# Fitting a helical minibinder to ribosomal protein eS24

This site on small ribosomal subunit protein eS24, from a Candidatus Bathyarchaeota archaeon, mixes exposed nonpolar side chains with open backbone groups and charged residues. A binder must cover the greasy parts without stranding polar groups away from water.

Target sequence: MVEAKIVKEVENPLLKRREILFEVPHPRGHTPSVAEAREAVSALKNAPLEAVYVLSLRSMSGRQSSIGRAHVYLSPDYAKIEPEHVRIANLPPQEKKQRKEELKKRKMEMKAKAVGGKK

Starting binder, 86 residues: GGGHDDEDEEDRLEFLENLKYLYKQFKEAMVEHFGGEEAEEEARALFISAEKKVADQKNLYEAYENIIALLNSVFDRMKAAKEAAQ

Predicted complex (target, then binder):
Amino acid sequence: MVEAKIVKEVENPLLKRREILFEVPHPRGHTPSVAEAREAVSALKNAPLEAVYVLSLRSMSGRQSSIGRAHVYLSPDYAKIEPEHVRIANLPPQEKKQRKEELKKRKMEMKAKAVGGKK
Amino acid sequence: GGGHDDEDEEDRLEFLENLKYLYKQFKEAMVEHFGGEEAEEEARALFISAEKKVADQKNLYEAYENIIALLNSVFDRMKAAKEAAQ
């Protein structure tokens, strides 16, 4: 449904990713969400969704389009270097809530181990 | 004031997790392109140096991006130097 166009693309061989500036037209439509832009870039680059992360997405007043930045990794394994807050921002709302609860649980477990380990 | 503290600890844990994967990827790339035990040892030294350069930065996301930028710069210079020596 939403389609993206590449404006600029740079390969990063160290991180095994392409760094992309893209545009998403939305004539008469709603401004696309980050999740929708992620799907459009995934389809454009023929990459699994788990290898694609949108870093920013901003509406361009007067052009009926949005411009954004994304990272497209060679595979999902390399995408693990993407900061967690970016990875969470690319999730649908229900999954964001679940991910935040998971991180809170890990934080509590790490604090419990630190207290016990200081003996 | 504004928000404090609890978000800072979550950010720090996230930062450390990202550093783990970044180091693994950096080391693998260094060994792949330059080979041997010397490349692995140099990858560790360069990574530690990059961490020290951002140690005073308050914004962990910016610090992480600065580490990435430092590593990319070194990696590109080392590849260029190797190609020039051939």

All structures here are computer models, and each effect on binding is predicted from them rather than measured. Every variant is built on and compared with the reference, the best design so far. Changes arrive in groups, so the role of any one is an inference.

## E to D at position 17, L to K at 22, N to K at 72

Predicted affinity is much lower, and the starting design remains the reference. The variant has no reliable placement. Binder L22 and N72 originally lie at the edge of target L15, so the lysines may bring charge too near a nonpolar surface.

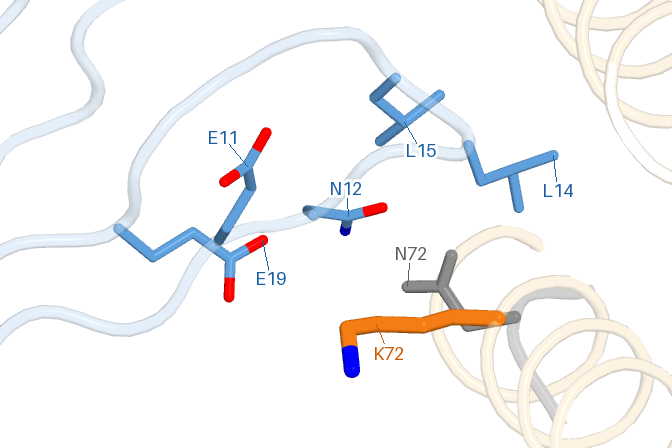
N to K at position 72 near target N12, L14 and L15, with the old side chain gray, the new one orange and target residues blue. Throughout, dashed lines are the polar contacts of just the one model drawn; only those that persist from model to model count as bonds in the text.

## D to G at position 6, E to I at 10, Y to R at 61, N to R at 72

These changes lower predicted affinity and are dropped. Binder R72 gains a hydrogen bond to the target's E11 backbone and a salt bridge to its E19, while binder I10 meets target K107. However, binder R61 loses the tyrosine's contact with target P83, which may outweigh those gains.

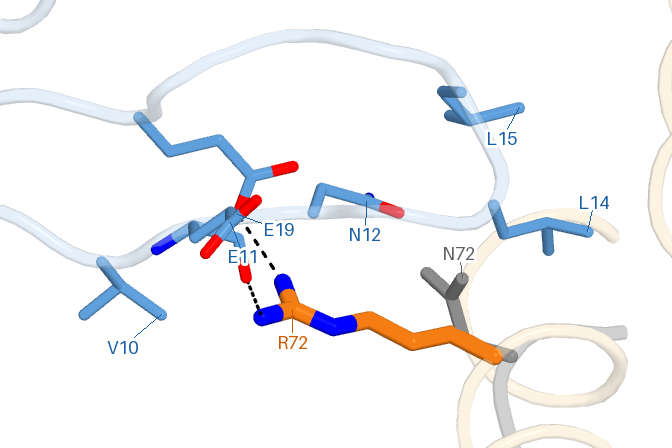
N to R at position 72, with target E11, N12 and E19.

## D to Q at position 6, Q to W at 25, Y to M at 64, F to L at 75

The variant has far lower predicted affinity, and its position is uncertain. In the reference, binder Y64 hydrogen-bonds to the backbone of target I81, and binder F75 covers target L14. Methionine lacks tyrosine's hydroxyl, and tryptophan may crowd target Y78.

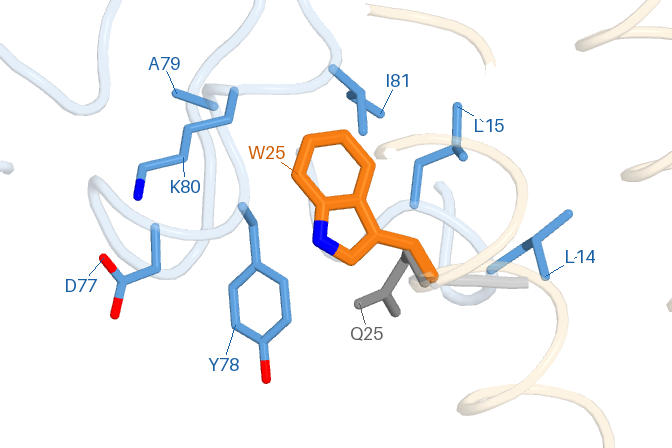
Q to W at position 25, overlaid on the reference pose near target Y78 and I81.

## E to Q at position 9, E to I at 14, E to Q at 17, Y to R at 21

Predicted affinity is lower. Binder Y21 rests against target K80 and I81; arginine keeps only K80 and approaches target R87, suggesting charge repulsion. Binder N18 also loses its hydrogen bond to the target's K80 backbone.

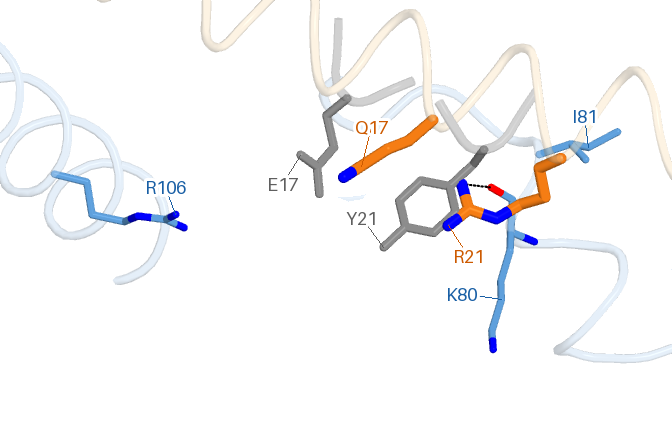
Y to R at position 21 and E to Q at 17, with target K80, I81 and R106.

## E to D at position 9, L to H at 22, A to M at 29, Y to L at 61

This set gives much lower predicted affinity and no dependable structure of the complex. Binder A29 sits against target L14 in the reference, where methionine may not fit. Histidine at 22 may also be too polar beside target L15 and I81.

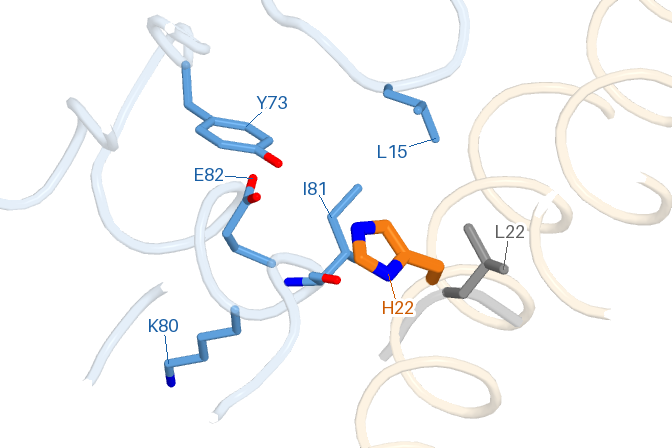
L to H at position 22, overlaid on the reference pose near target L15 and I81.

## E to Q at position 9, E to P at 10, N to F at 18, N to E at 72

Predicted affinity comes out lower. Binder F18 trades hydrogen bonds to the target backbone for packing against target I81 and E82. Binder E72 hydrogen-bonds to target N12 but nears target E19, and binder E14 nears target E84. These like charges may offset a new salt bridge from binder E14 to target R106.

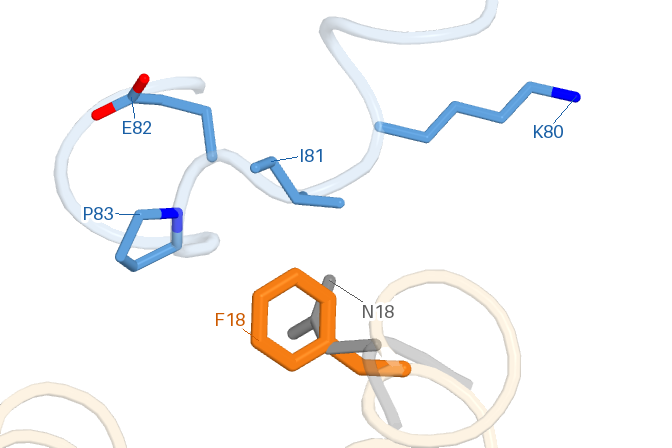
N to F at position 18 near target I81 and E82, with the old binder overlaid on the new pose.

## K to A at position 24, Q to V at 25, F to V at 26, Y to E at 61

Predicted affinity is higher, and this variant becomes the reference. Where binder Q25 packs only against target Y78, V25 also reaches target L15, K16 and I81, suggesting that a compact nonpolar group suits this spot. Binder V26 keeps the contact with target L14, and binder E61 gives up target P83 but hydrogen-bonds to target H85. Elsewhere, binder D6 pairs with target K111, and binder E28 hydrogen-bonds to target Y78.

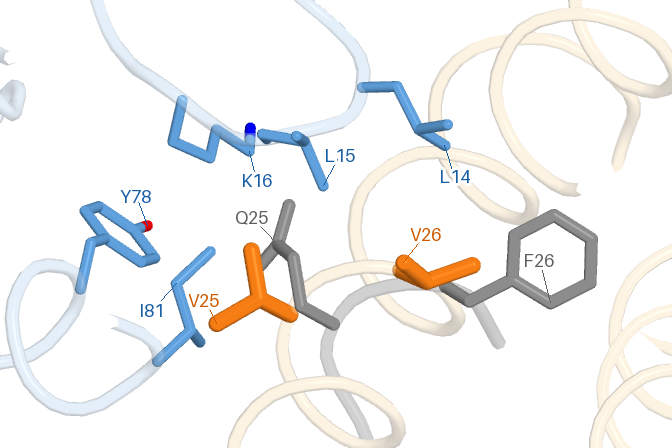
Q to V at position 25 and F to V at 26, with target L14, L15, K16, Y78 and I81.

## D to E at position 6, E to N at 10, L to Q at 13, Y to A at 64

The result is far lower predicted affinity, with no clear binding arrangement. Alanine removes the binder ring that lies on target P83, along with its hydroxyl. Glutamine at 13 probably suits target M110 less well than leucine does.

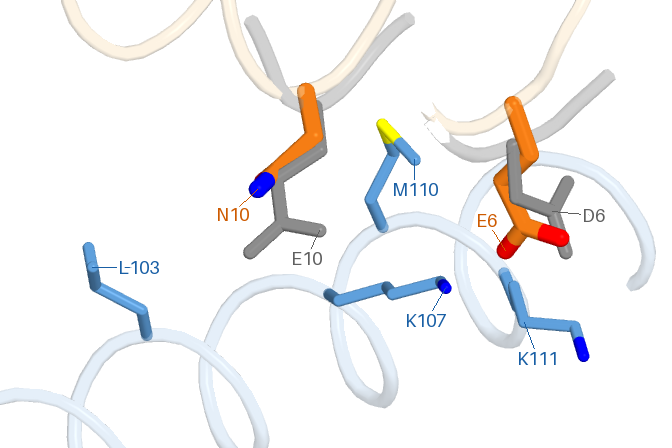
D to E at position 6 and E to N at 10, overlaid on the reference pose near target K107 and K111.

## Y to W at position 21, Y to F at 64, N to H at 72, F to M at 75

Predicted affinity is much lower. The new contacts cannot be read reliably, but phenylalanine at 64 presumably forfeits the hydrogen bond to target I81. The bond from binder N72 to target N12 is also at risk.

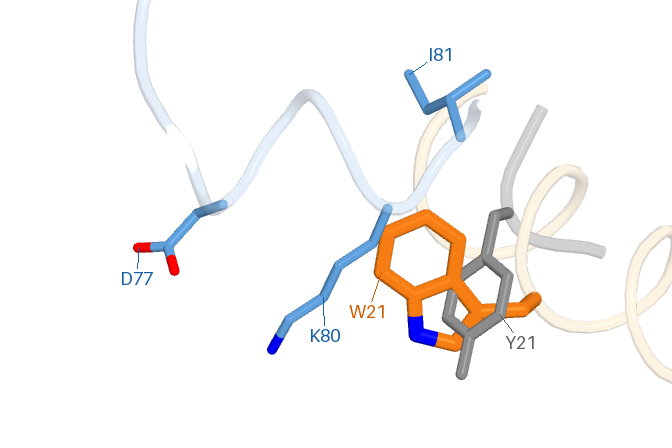
Y to W at position 21, with target D77, K80 and I81.

## E to V at position 9, V to L at 26, Y to V at 64

Here predicted affinity is far lower, and the binder's placement is unresolved. Valine at 64 has no hydroxyl to offer target I81 and may fall short of target P83. Leucine at 26 could also alter the fit against target L14.

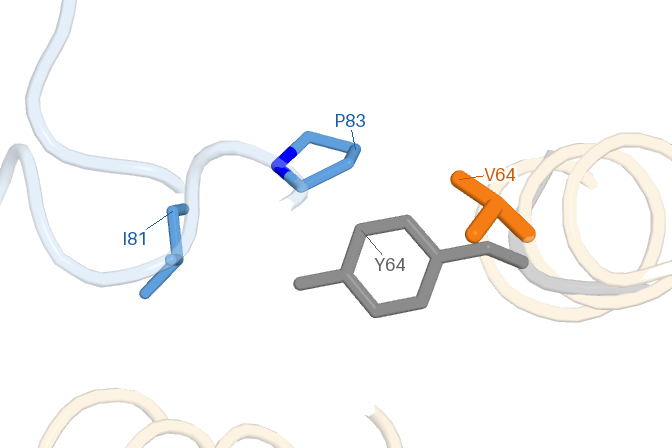
Y to V at position 64, overlaid on the reference pose near target I81 and P83.

## L to R at position 13, E to D at 14, N to L at 18, L to H at 22

Together these lower predicted affinity sharply and leave no trustworthy model. In the reference, binder L13 and L22 contact target M110 and I81, respectively. Charged or polar replacements plausibly match those nonpolar partners poorly.

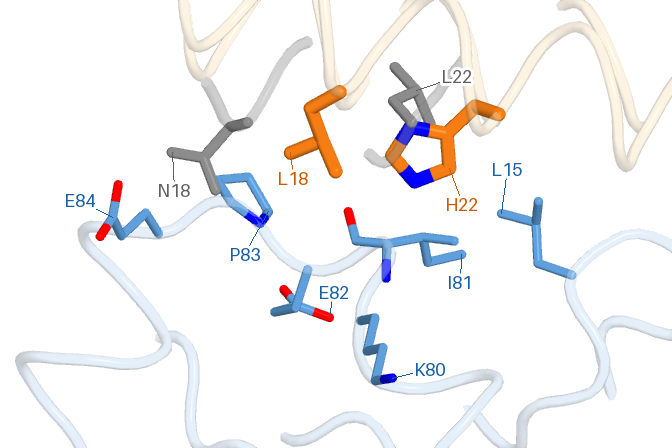
N to L at position 18 and L to H at 22, with target L15, I81 and P83.

## N to Y at position 18, L to Y at 22, E to M at 61, L to M at 71

This variant's predicted affinity is lower. Binder Y18 hydrogen-bonds to the backbone of target I81 and E82, and binder Y22 and M71 reach target L15. But the binder shifts: its V25 loses target L15 and K16, and its M61 lacks the hydrogen bond to target H85. The larger rings may gain contacts at the expense of the existing fit.

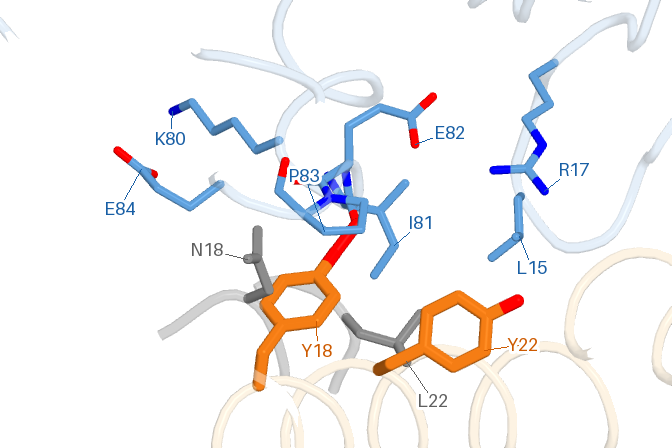
N to Y at position 18 and L to Y at 22, with target L15, I81, E82 and P83.

## E to I at position 14, E to M at 65, N to Q at 72

With higher predicted affinity, this variant takes over as the reference. Binder Q72 keeps the hydrogen bond to target N12 and adds packing against target L14, perhaps through its extra length. Binder F75 gains target P13, while binder I14 and M65 only graze the target. The gain comes despite losing the salt bridge to target K111 and the hydrogen bond to target K80.

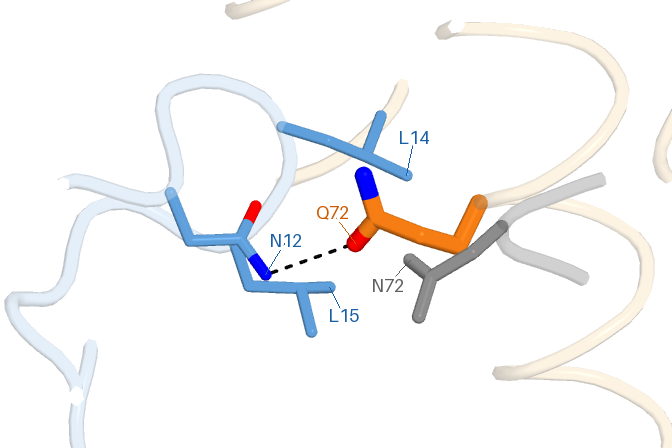
N to Q at position 72, with target N12, L14 and L15.

## Y to F at position 21, E to A at 32, I to V at 68, L to R at 71

Predicted affinity is far lower, and no convincing complex emerges. Alanine removes the salt bridge from binder E32 to target K16, and arginine at 71 may put charge beside target L14.

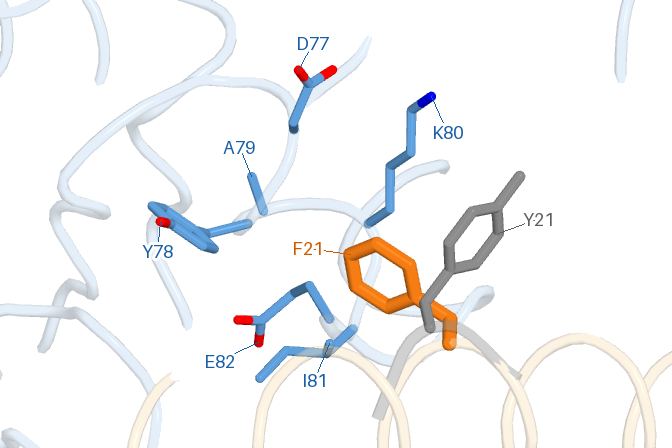
Y to F at position 21, overlaid on the reference pose near target K80 and I81.

## L to K at position 22, E to Y at 28, A to L at 29, E to T at 32

Much lower predicted affinity follows, with the binding geometry uncertain. The binder loses its acidic groups beside target K16, and a lysine replaces its leucine against target I81. Either could be costly, as could crowding of target L14 by binder L29.

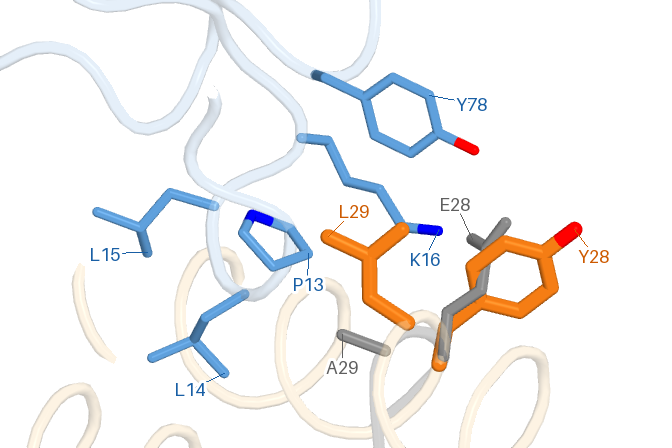
A to L at position 29 and E to Y at 28, overlaid on the reference pose near target L14, K16 and Y78.

## L to F at position 22, V to A at 26, E to P at 32, L to K at 71

Predicted affinity is much lower, and the binder cannot be placed with confidence. Proline removes the salt bridge to target K16 and may distort the binder's first helix. Binder A26 and K71 probably offer target L14 less nonpolar cover.

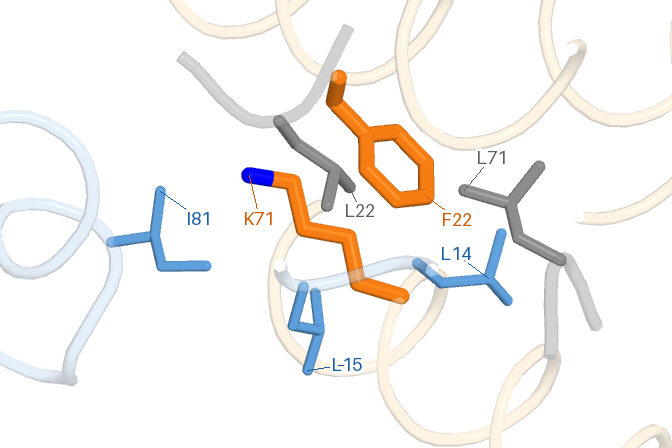
L to F at position 22 and L to K at 71, with target L14, L15 and I81.

## E to D at position 7, D to N at 11, S to A at 49, E to D at 61

Predicted affinity is essentially unchanged, so the reference stays. Binder positions 7, 11 and 49 make no lasting target contact in either design. The shorter binder D61 loses the hydrogen bond to target H85, perhaps balanced by binder N18 regaining its bond to target K80.

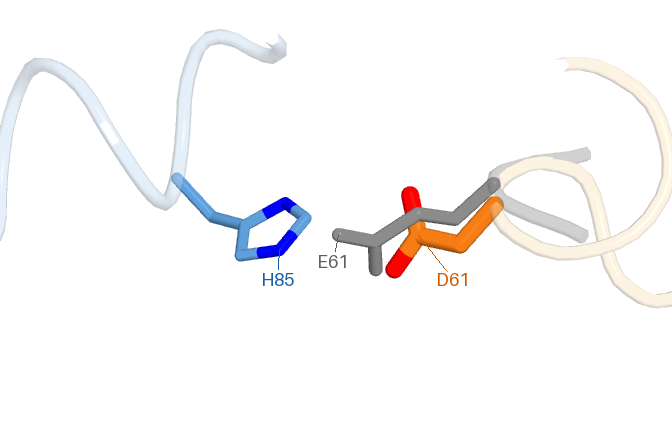
E to D at position 61 near target H85, with the old binder overlaid on the new pose.

## F to Y at position 15, N to L at 18, Y to A at 21, E to L at 42

Predicted affinity is higher, and these changes enter the reference. Binder N18 only brushes the target in the preceding design, whereas L18 settles against target I81 and P83, a plausible nonpolar gain. Binder A21 still contacts target K80, and binder D6 recovers its salt bridge to target K111. Binder Y15 makes only glancing contact, and L42 makes no steady contact.

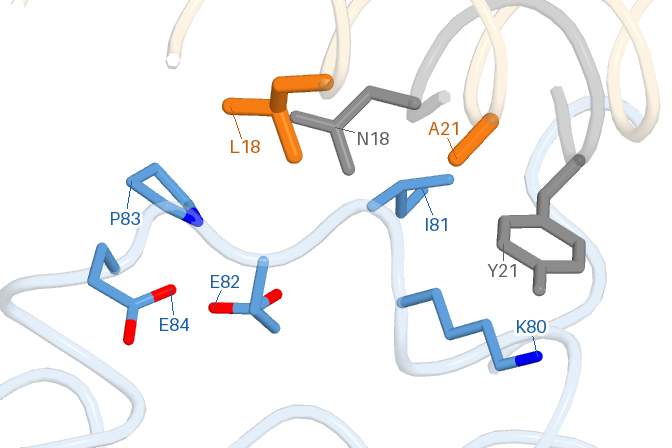
N to L at position 18 and Y to A at 21, with target K80, I81 and P83.

## I to L at position 14, A to I at 21, V to Y at 25, F to D at 75

The variant shows far lower predicted affinity and no reliable arrangement, so it is discarded. Aspartate replaces the binder ring covering target P13 and L14 with a charge, and tyrosine may overfill the space that binder V25 occupies.

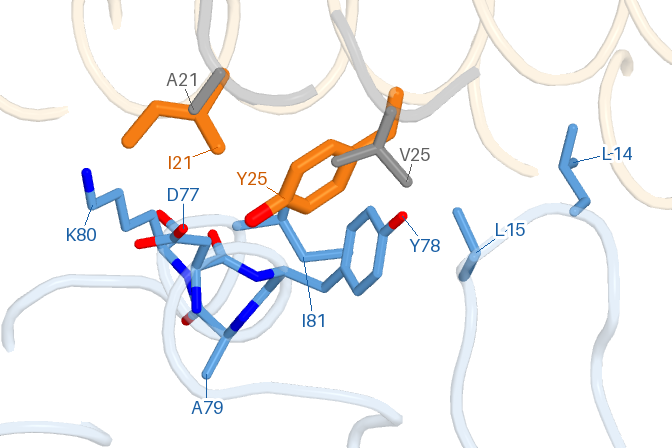
V to Y at position 25 and A to I at 21, overlaid on the reference pose near target L15, Y78, K80 and I81.

## The final design and what the target favors

The best design is the variant that introduces Y15, L18, A21 and L42, retaining A24, V25, V26, E61, I14, M65 and Q72 from earlier references. Its predicted affinity is far higher than the start's, and its interface is modelled with confidence.

Final sequence: GGGHDDEDEEDRLIYLELLKALYAVVKEAMVEHFGGEEAEELARALFISAEKKVADQKNLEEAYMNIIALLQSVFDRMKAAKEAAQ

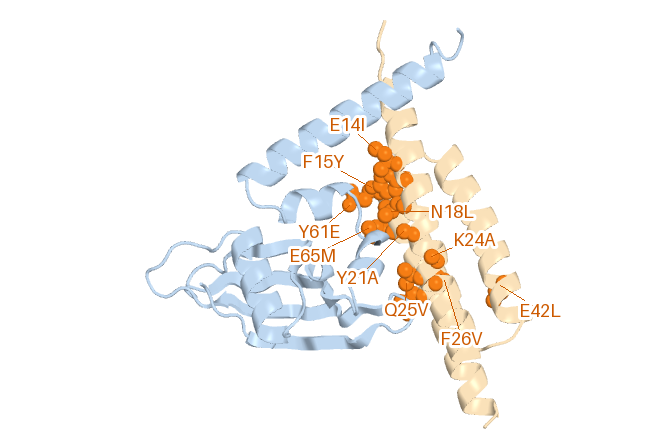
The final complex, with the target pale blue, the binder pale orange and side chains that differ from the start as orange spheres.

The predictions favor a nonpolar center formed by the binder's first and third helices. Binder L18, L22 and V25 surround target I81, while binder V26, A29 and F75 cover target L14. Binder Y64 supplies both a ring against target P83 and a hydrogen bond to the target backbone.

Around that center, they favor matched polar groups: glutamine at 72 for target N12, and glutamates at 28, 32 and 61 for target Y78, K16 and H85. In the final model, binder D6, D11 and E17 pair with target K111, K107 and R106, while binder L13 and I14 meet target M110.

The predictions argue against replacing binder L22, E32, Y64 or F75, putting aromatic rings at 25, enlarging A29, or adding charge at 21, 71 or 72. Each of these accompanies lower predicted affinity whenever it appears, although none is tested alone.